Designing an antibody Fv against an Echinicola protein

The starting design is an antibody Fv that sits with both VH and VL against a nuclear transport factor 2 family protein from Echinicola. All structures and effects on binding described here come from a predictive model, not from experiments.

Target sequence: MTEKGKFLKSFNEAFANGDIKTVLDAMTDDVEWVIVGDKTILGKAAVQSELQQMMPKAPLKISLAQIITHGKEAAVSGKIKMKDESLYAFCDTYEFSGFKNPKIKKMVSFVIKVDQTA

Starting design: VH: QVQLVQSGAEVRKPGASVTVSCKTSGYTLTDHMIVWVRQAPGQGLEWMGVIDPAVGKGYFAQKFKGRVTLTRDTSTSTVFMELSSLRSDDTAIYYCARDNPEVPDNDDLGVIDFWGQGTLVTVSS VL: DIVMTQSPLSLPVTPGEAASISCRSSQSLLLPNGNNLLDWYLQKPGQSPQLLIYLASNRYTGVPHRFSGSGSGTEFTLKISRVEAEDVGVYYCMQSYEPYTFGQGTKVEIK

Predicted complex (target, then binder):
Amino acid sequence: MTEKGKFLKSFNEAFANGDIKTVLDAMTDDVEWVIVGDKTILGKAAVQSELQQMMPKAPLKISLAQIITHGKEAAVSGKIKMKDESLYAFCDTYEFSGFKNPKIKKMVSFVIKVDQTA
Amino acid sequence: QVQLVQSGAEVRKPGASVTVSCKTSGYTLTDHMIVWVRQAPGQGLEWMGVIDPAVGKGYFAQKFKGRVTLTRDTSTSTVFMELSSLRSDDTAIYYCARDNPEVPDNDDLGVIDFWGQGTLVTVSS
Amino acid sequence: DIVMTQSPLSLPVTPGEAASISCRSSQSLLLPNGNNLLDWYLQKPGQSPQLLIYLASNRYTGVPHRFSGSGSGTEFTLKISRVEAEDVGVYYCMQSYEPYTFGQGTKVEIK
Repeated sequence: MTEKGKFLKSFNEAFANGDIKTVLDAMTDDVEWVIVGDKTILGKAAVQSELQQMMPKAPLKISLAQIITHGKEAAVSGKIKMKDESLYAFCDTYEFSGFKNPKIKKMVSFVIKVDQTA
Repeated sequence: QVQLVQSGAEVRKPGASVTVSCKTSGYTLTDHMIVWVRQAPGQGLEWMGVIDPAVGKGYFAQKFKGRVTLTRDTSTSTVFMELSSLRSDDTAIYYCARDNPEVPDNDDLGVIDFWGQGTLVTVSS
Repeated sequence: DIVMTQSPLSLPVTPGEAASISCRSSQSLLLPNGNNLLDWYLQKPGQSPQLLIYLASNRYTGVPHRFSGSGSGTEFTLKISRVEAEDVGVYYCMQSYEPYTFGQGTKVEIK
């Protein structure tokens, strides 16, 4: 697994654990977060507010399927089980702030609610 | 063997454009970023931009935005750098170079490991 | 932009003597994983640049052991323990933290 892949693995685990500080520390101050079909969130302060609204106290269960890194970009796919047992499949794409520096400048989330019978 | 072979020297007038090609061999072009660096006579190295050949996306130093275009042709394993609105202070040797994310420990922190031979572009009236 | 400042800019040496080149960045190049995004290149006369040191302290394949890199954060050093005639050229540090920026270069020459 690449170093940027390890960074993204830790980032997604922090997200699932509700570790908002670690999630925010992984982003640039001017980060852009696009939740496709929903909203665009600009800047760390707005991301912090969004994370506080969507992250309940209890940890979420996450399973990562693929972590792909190339140059300044990456993709991570997987599933998240919410506190209410609803299951979501996701594919997030990333643009890093540098070609070697893994701080996240842009993140685009594709999230789909799925059946738990799969 | 990995090679980056650049097109030959160019002479241009101020206000013109120039294109430098960089043909790669010995690896799959789309697996590595290509960095463009120039060096004016008697001066140091100056980063211009980077192309991701897999998707054709360029990233540019602020100084060159609006004047540099980076493209590629994956069928010929070639990348191209076009510099427009040339000025006399654009006289330089232009280098393409490969960013290898897997060297030396399969680490995507990578290194710029192979350089083209350089292309002299002279801008004079 | 991250500014990279090298010193000295010119370094005449006697063969067999040690040489030391400093590189300072305008901001820290240190990642949380402990790596510093600082590389060293040598451009010999009439040649393209070649990689010497990556991530501040790692010698690239085929680079002689007389070359060593050290430093962290904002201050970095390249040392040549015993300069040989083939070591003449211009040495550049380069940061890869926020795309790329080269230092001004240090010209090493035999006096």

Numbering is sequential along each chain. Target Phe99, in a loop, is surrounded by VH Met33, Val50 and Tyr59 and VL Pro99 and Tyr100. Next to it, target Lys100 forms a salt bridge with VH Asp99, and target Asn101 meets VL Leu31, Leu37 and Tyr97. VH Asp52 hydrogen-bonds to target His70, while CDR-H3 reaches the target helix bearing Glu3 and Lys4.

Problem: What happens when VH V50A shortens a side chain in CDR-H2?

Solution: The substitution is predicted to be harmless but brings no gain, so it is not kept. Alanine touches target Phe99 as valine does, and VH Trp47 now meets the ring too, perhaps compensating for the missing methyl groups.

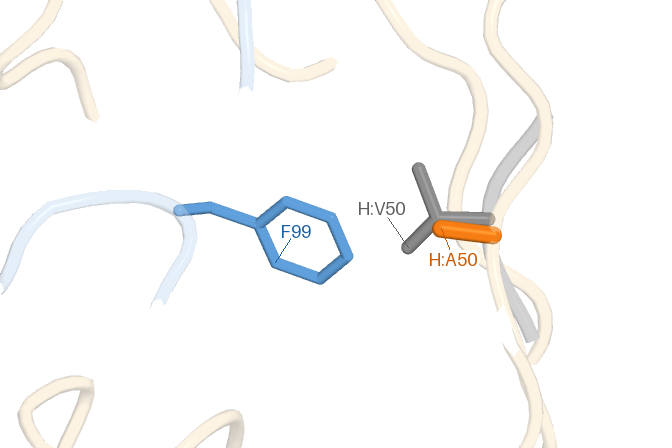
VH V50A beside target Phe99, with the old side chain gray, the new one orange and the target blue. In every panel, a dashed line is a polar contact in that particular model; a bond that most other predictions lack is treated as absent in the text.

Problem: How does a similar trim fare in CDR-L1, with VL L31A?

Solution: The modelled interface improves, making this the best design so far. Leucine rests against target Asn101 and Pro102, which alanine only grazes. However, VL Pro32 now reaches target Phe7 and Lys103, and VL Asp39 forms a salt bridge with target Lys100. Removing bulk may let the neighbors settle closer.

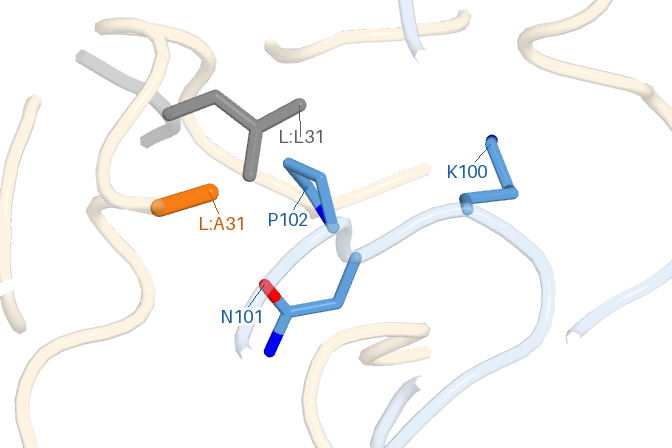
VL L31A with target Lys100, Asn101 and Pro102.

Problem: Does lengthening an acid matter in VH D52E?

Solution: The modelled interaction is essentially unchanged, and aspartate stays. Its hydrogen bond to target His70 gives way to simple contact, and the longer glutamate lies near the similarly charged target Glu73, so the extra reach appears to offer little.

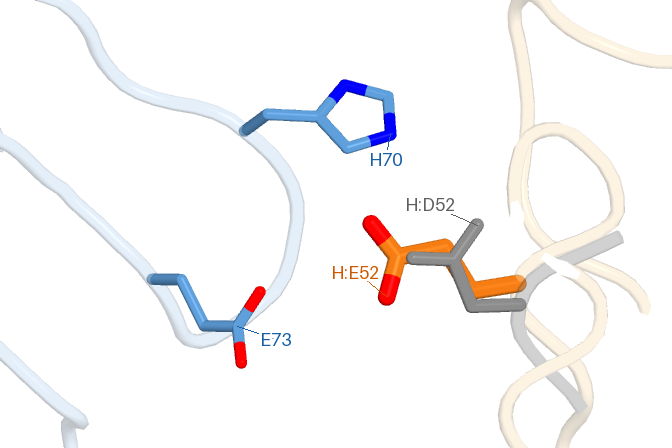
VH D52E with target His70 and Glu73.

Problem: What comes of exchanging one ring for another in CDR-L3, with VL Y97H?

Solution: This is computed to be strongly unfavorable and is dropped. Tyrosine lies against target Asn101 and hydrogen-bonds to it through the backbone. The smaller, more polar histidine may not sustain that fit, but the variant cannot be placed reliably enough to tell.

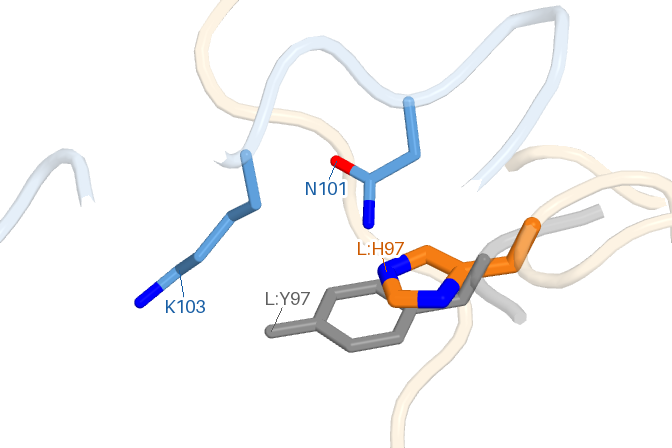
VL Y97H with target Asn101 and Lys103.

Problem: How does CDR-L1 respond to VL P32T?

Solution: The modelled interface deteriorates sharply, so proline remains. Its ring contacts target Phe7 and Lys103, whereas the variant has no dependable placement. Proline restricts the backbone, so threonine could cost both a nonpolar contact and the loop's shape.

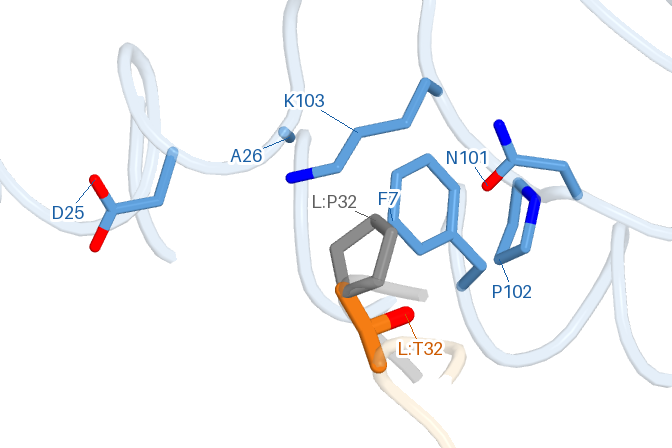
VL P32T with target Phe7, Pro102, Lys103 and nearby residues.

Problem: What do two tryptophans do, introduced together as VH V50W and VL L55W?

Solution: The pair is predicted to be very harmful, and neither is kept. VH Val50 touches target Phe99, while VL Leu55 in CDR-L2 has no consistent target contact. Crowding around target Phe99 is plausible, but the variant's pose is uncertain and neither substitution can be blamed alone.

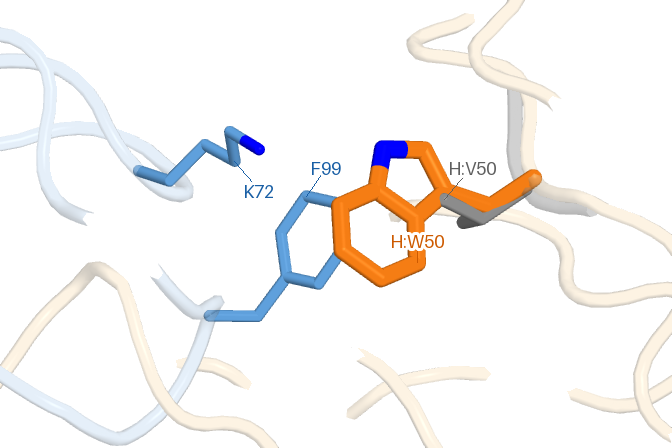
VH V50W with target Lys72 and Phe99, the variant laid onto the earlier design's pose.

Problem: What follows from VH E102D and VH G110S, both in CDR-H3?

Solution: The modelled interaction gets stronger, and both are carried forward. VH Glu102 has no stable partner on the target, but aspartate forms a salt bridge with target Lys4, touches target His70 and hydrogen-bonds to the backbone of target Gly71. Serine preserves glycine's backbone hydrogen bond to target Lys100. VH Pro101 also engages target Lys4 and Phe99, although the VL Asp39 salt bridge disappears. The new contacts cluster around the aspartate, but the gain belongs to the pair.

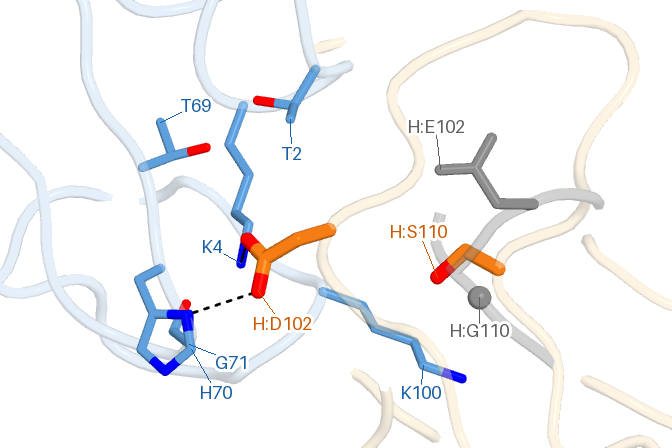
VH E102D and G110S with target Lys4, His70, Gly71 and Lys100, the old binder laid onto the new pose.

Problem: What if VL L37E places an acid beside target Lys100?

Solution: It is computed to be highly unfavorable, and leucine is retained. This CDR-L1 residue nestles against target Lys100 and Asn101, and with glutamate no trustworthy pose emerges. Lysine has a long hydrocarbon stem, so a nonpolar neighbor may suit it better here than an opposite charge.

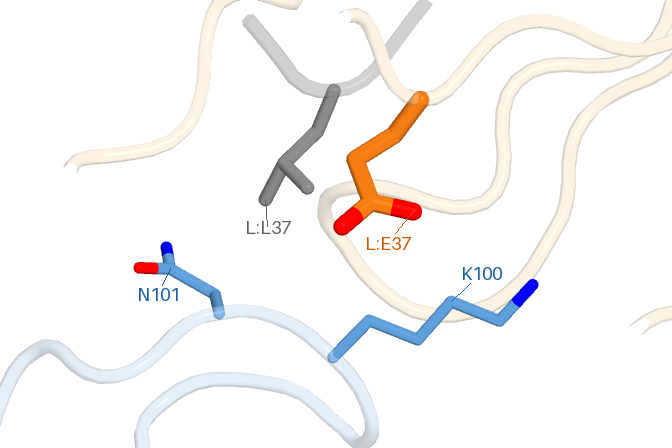
VL L37E with target Lys100 and Asn101.

Problem: Does added bulk in CDR-H2, through VH A54V, change anything?

Solution: The predicted effect is neutral, leaving the best design so far as it is. Valine makes fuller contact with target His70, which alanine only brushes, but extra contact need not mean a better design.

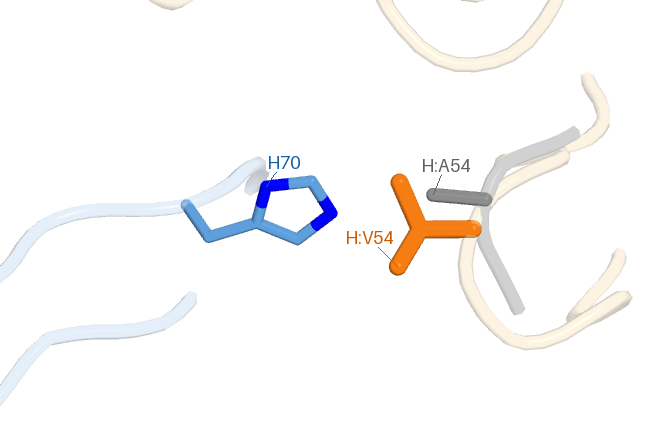
VH A54V beside target His70.

Problem: How does a long, positive side chain fare in CDR-L1, with VL N33R?

Solution: The modelled interaction gets much weaker, so asparagine stays. It sits against target Phe7 and Pro102. Arginine keeps the former contact and forms a salt bridge with target Glu3, but leaves target Pro102 and approaches the positive target Lys6. Repulsion and altered packing may outweigh the new bridge.

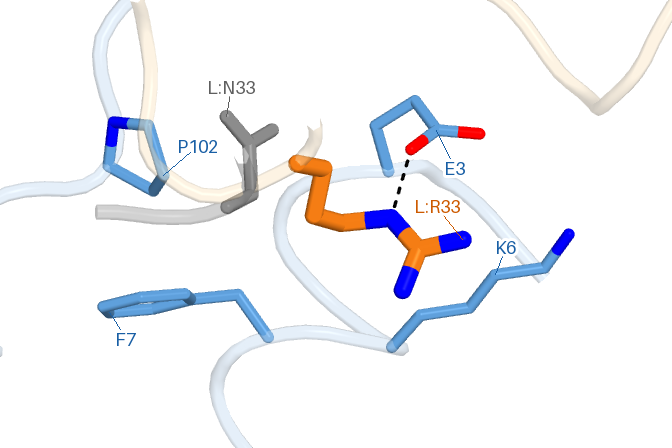
VL N33R with target Glu3, Lys6, Phe7 and Pro102.

Problem: What happens when VL Y97E replaces the aromatic ring with an acid?

Solution: This substitution is predicted to be harmful and is set aside. Glutamate still touches and hydrogen-bonds to target Asn101, but the backbone bond is gone. VL Glu98 gains contacts with target Lys72 and Phe99, while VL Pro99 leaves target Phe99 and VH Pro101 loses its bond to target Lys4. Together with the histidine result, this suggests that tyrosine helps position the binder.

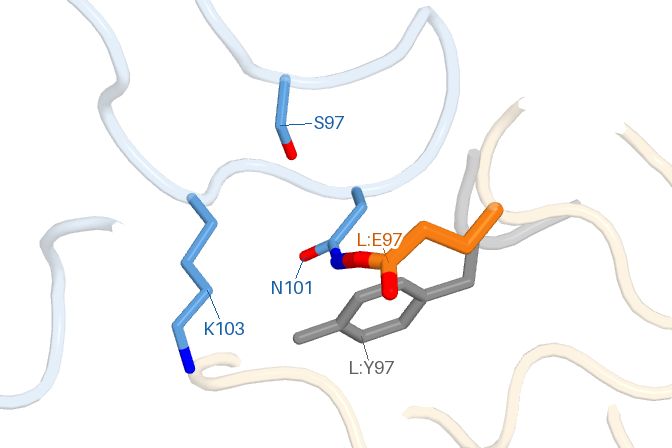
VL Y97E with target Ser97, Asn101 and Lys103.

Problem: What does reversing a charge in CDR-H3 do, with VH D102K?

Solution: The modelled interface deteriorates greatly, and aspartate is kept. Lysine retains none of its contacts with target Lys4, His70 and Gly71, and VH Pro101 disengages too. Since glutamate also lacks stable contacts here, the site seems to prefer a side chain both short and negative.

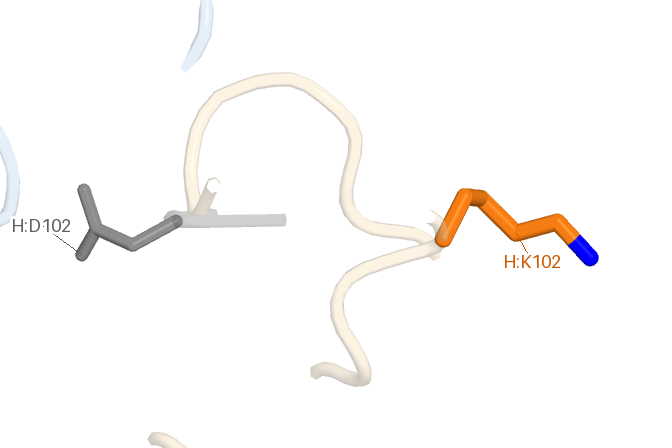
VH D102K, with the old binder laid onto the new pose.

Problem: How does VL P99D play out in CDR-L3?

Solution: It is computed to be favorable and joins the best design so far. Proline's contact with target Phe99 is traded for a salt bridge to target Lys72, and VH Asp102 gains a hydrogen bond to target Thr69. Other residues still surround target Phe99, which may make the trade affordable.

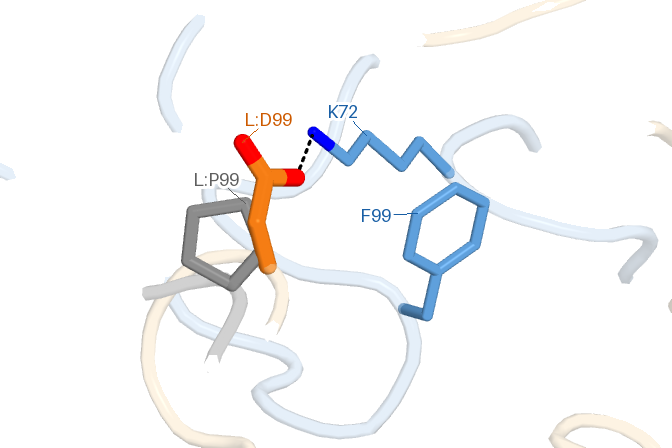
VL P99D with target Lys72 and Phe99.

Problem: What results from combining VH D52E with VL A31G?

Solution: The modelled interaction gets weaker, and neither is adopted. Glutamate keeps the hydrogen bond to target His70 but loses aspartate's packing against it. Glycine grazes only target Asn101, and both it and VL Asn33 are out of touch with target Pro102. The earlier neutral result for VH D52E casts suspicion on glycine, though the background has since changed.

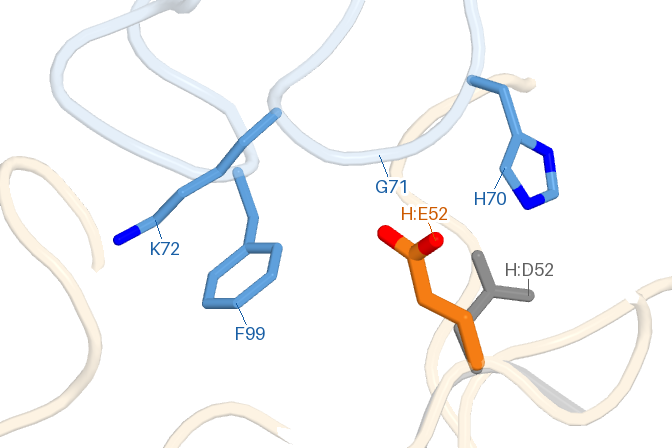
VH D52E with target His70, Gly71, Lys72 and Phe99.

The best design overall carries VH E102D and G110S with VL L31A and P99D. Its interface is modelled with confidence and predicted to be far better than the starting one.

Final design: VH: QVQLVQSGAEVRKPGASVTVSCKTSGYTLTDHMIVWVRQAPGQGLEWMGVIDPAVGKGYFAQKFKGRVTLTRDTSTSTVFMELSSLRSDDTAIYYCARDNPDVPDNDDLSVIDFWGQGTLVTVSS VL: DIVMTQSPLSLPVTPGEAASISCRSSQSLLAPNGNNLLDWYLQKPGQSPQLLIYLASNRYTGVPHRFSGSGSGTEFTLKISRVEAEDVGVYYCMQSYEDYTFGQGTKVEIK

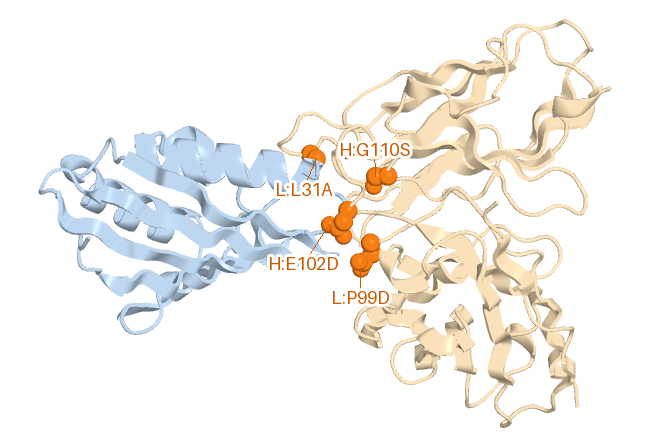
The final complex, with the target pale blue, the binder pale orange and side chains that differ from the start as orange spheres.

The predictions favor nonpolar and aromatic side chains around target Phe99, supplied by VH Met33, Val50, Tyr59 and Pro101 and VL Tyr100. They also favor aspartates facing lysines: VH Asp99, Asp102 and Asp105 meet target Lys100, Lys4 and Lys6 respectively, and VL Asp99 meets target Lys72. Along target Phe7 and the loop from Lys100 to Lys103, they prefer VL to offer a small Ala31, a rigid Pro32, a neutral Asn33, a nonpolar Leu37 and Tyr97. They argue against positive charge at VH 102 or VL 33, glutamate at VL 37 or 97, histidine at VL 97, threonine at VL 32, and paired tryptophans at VH 50 and VL 55.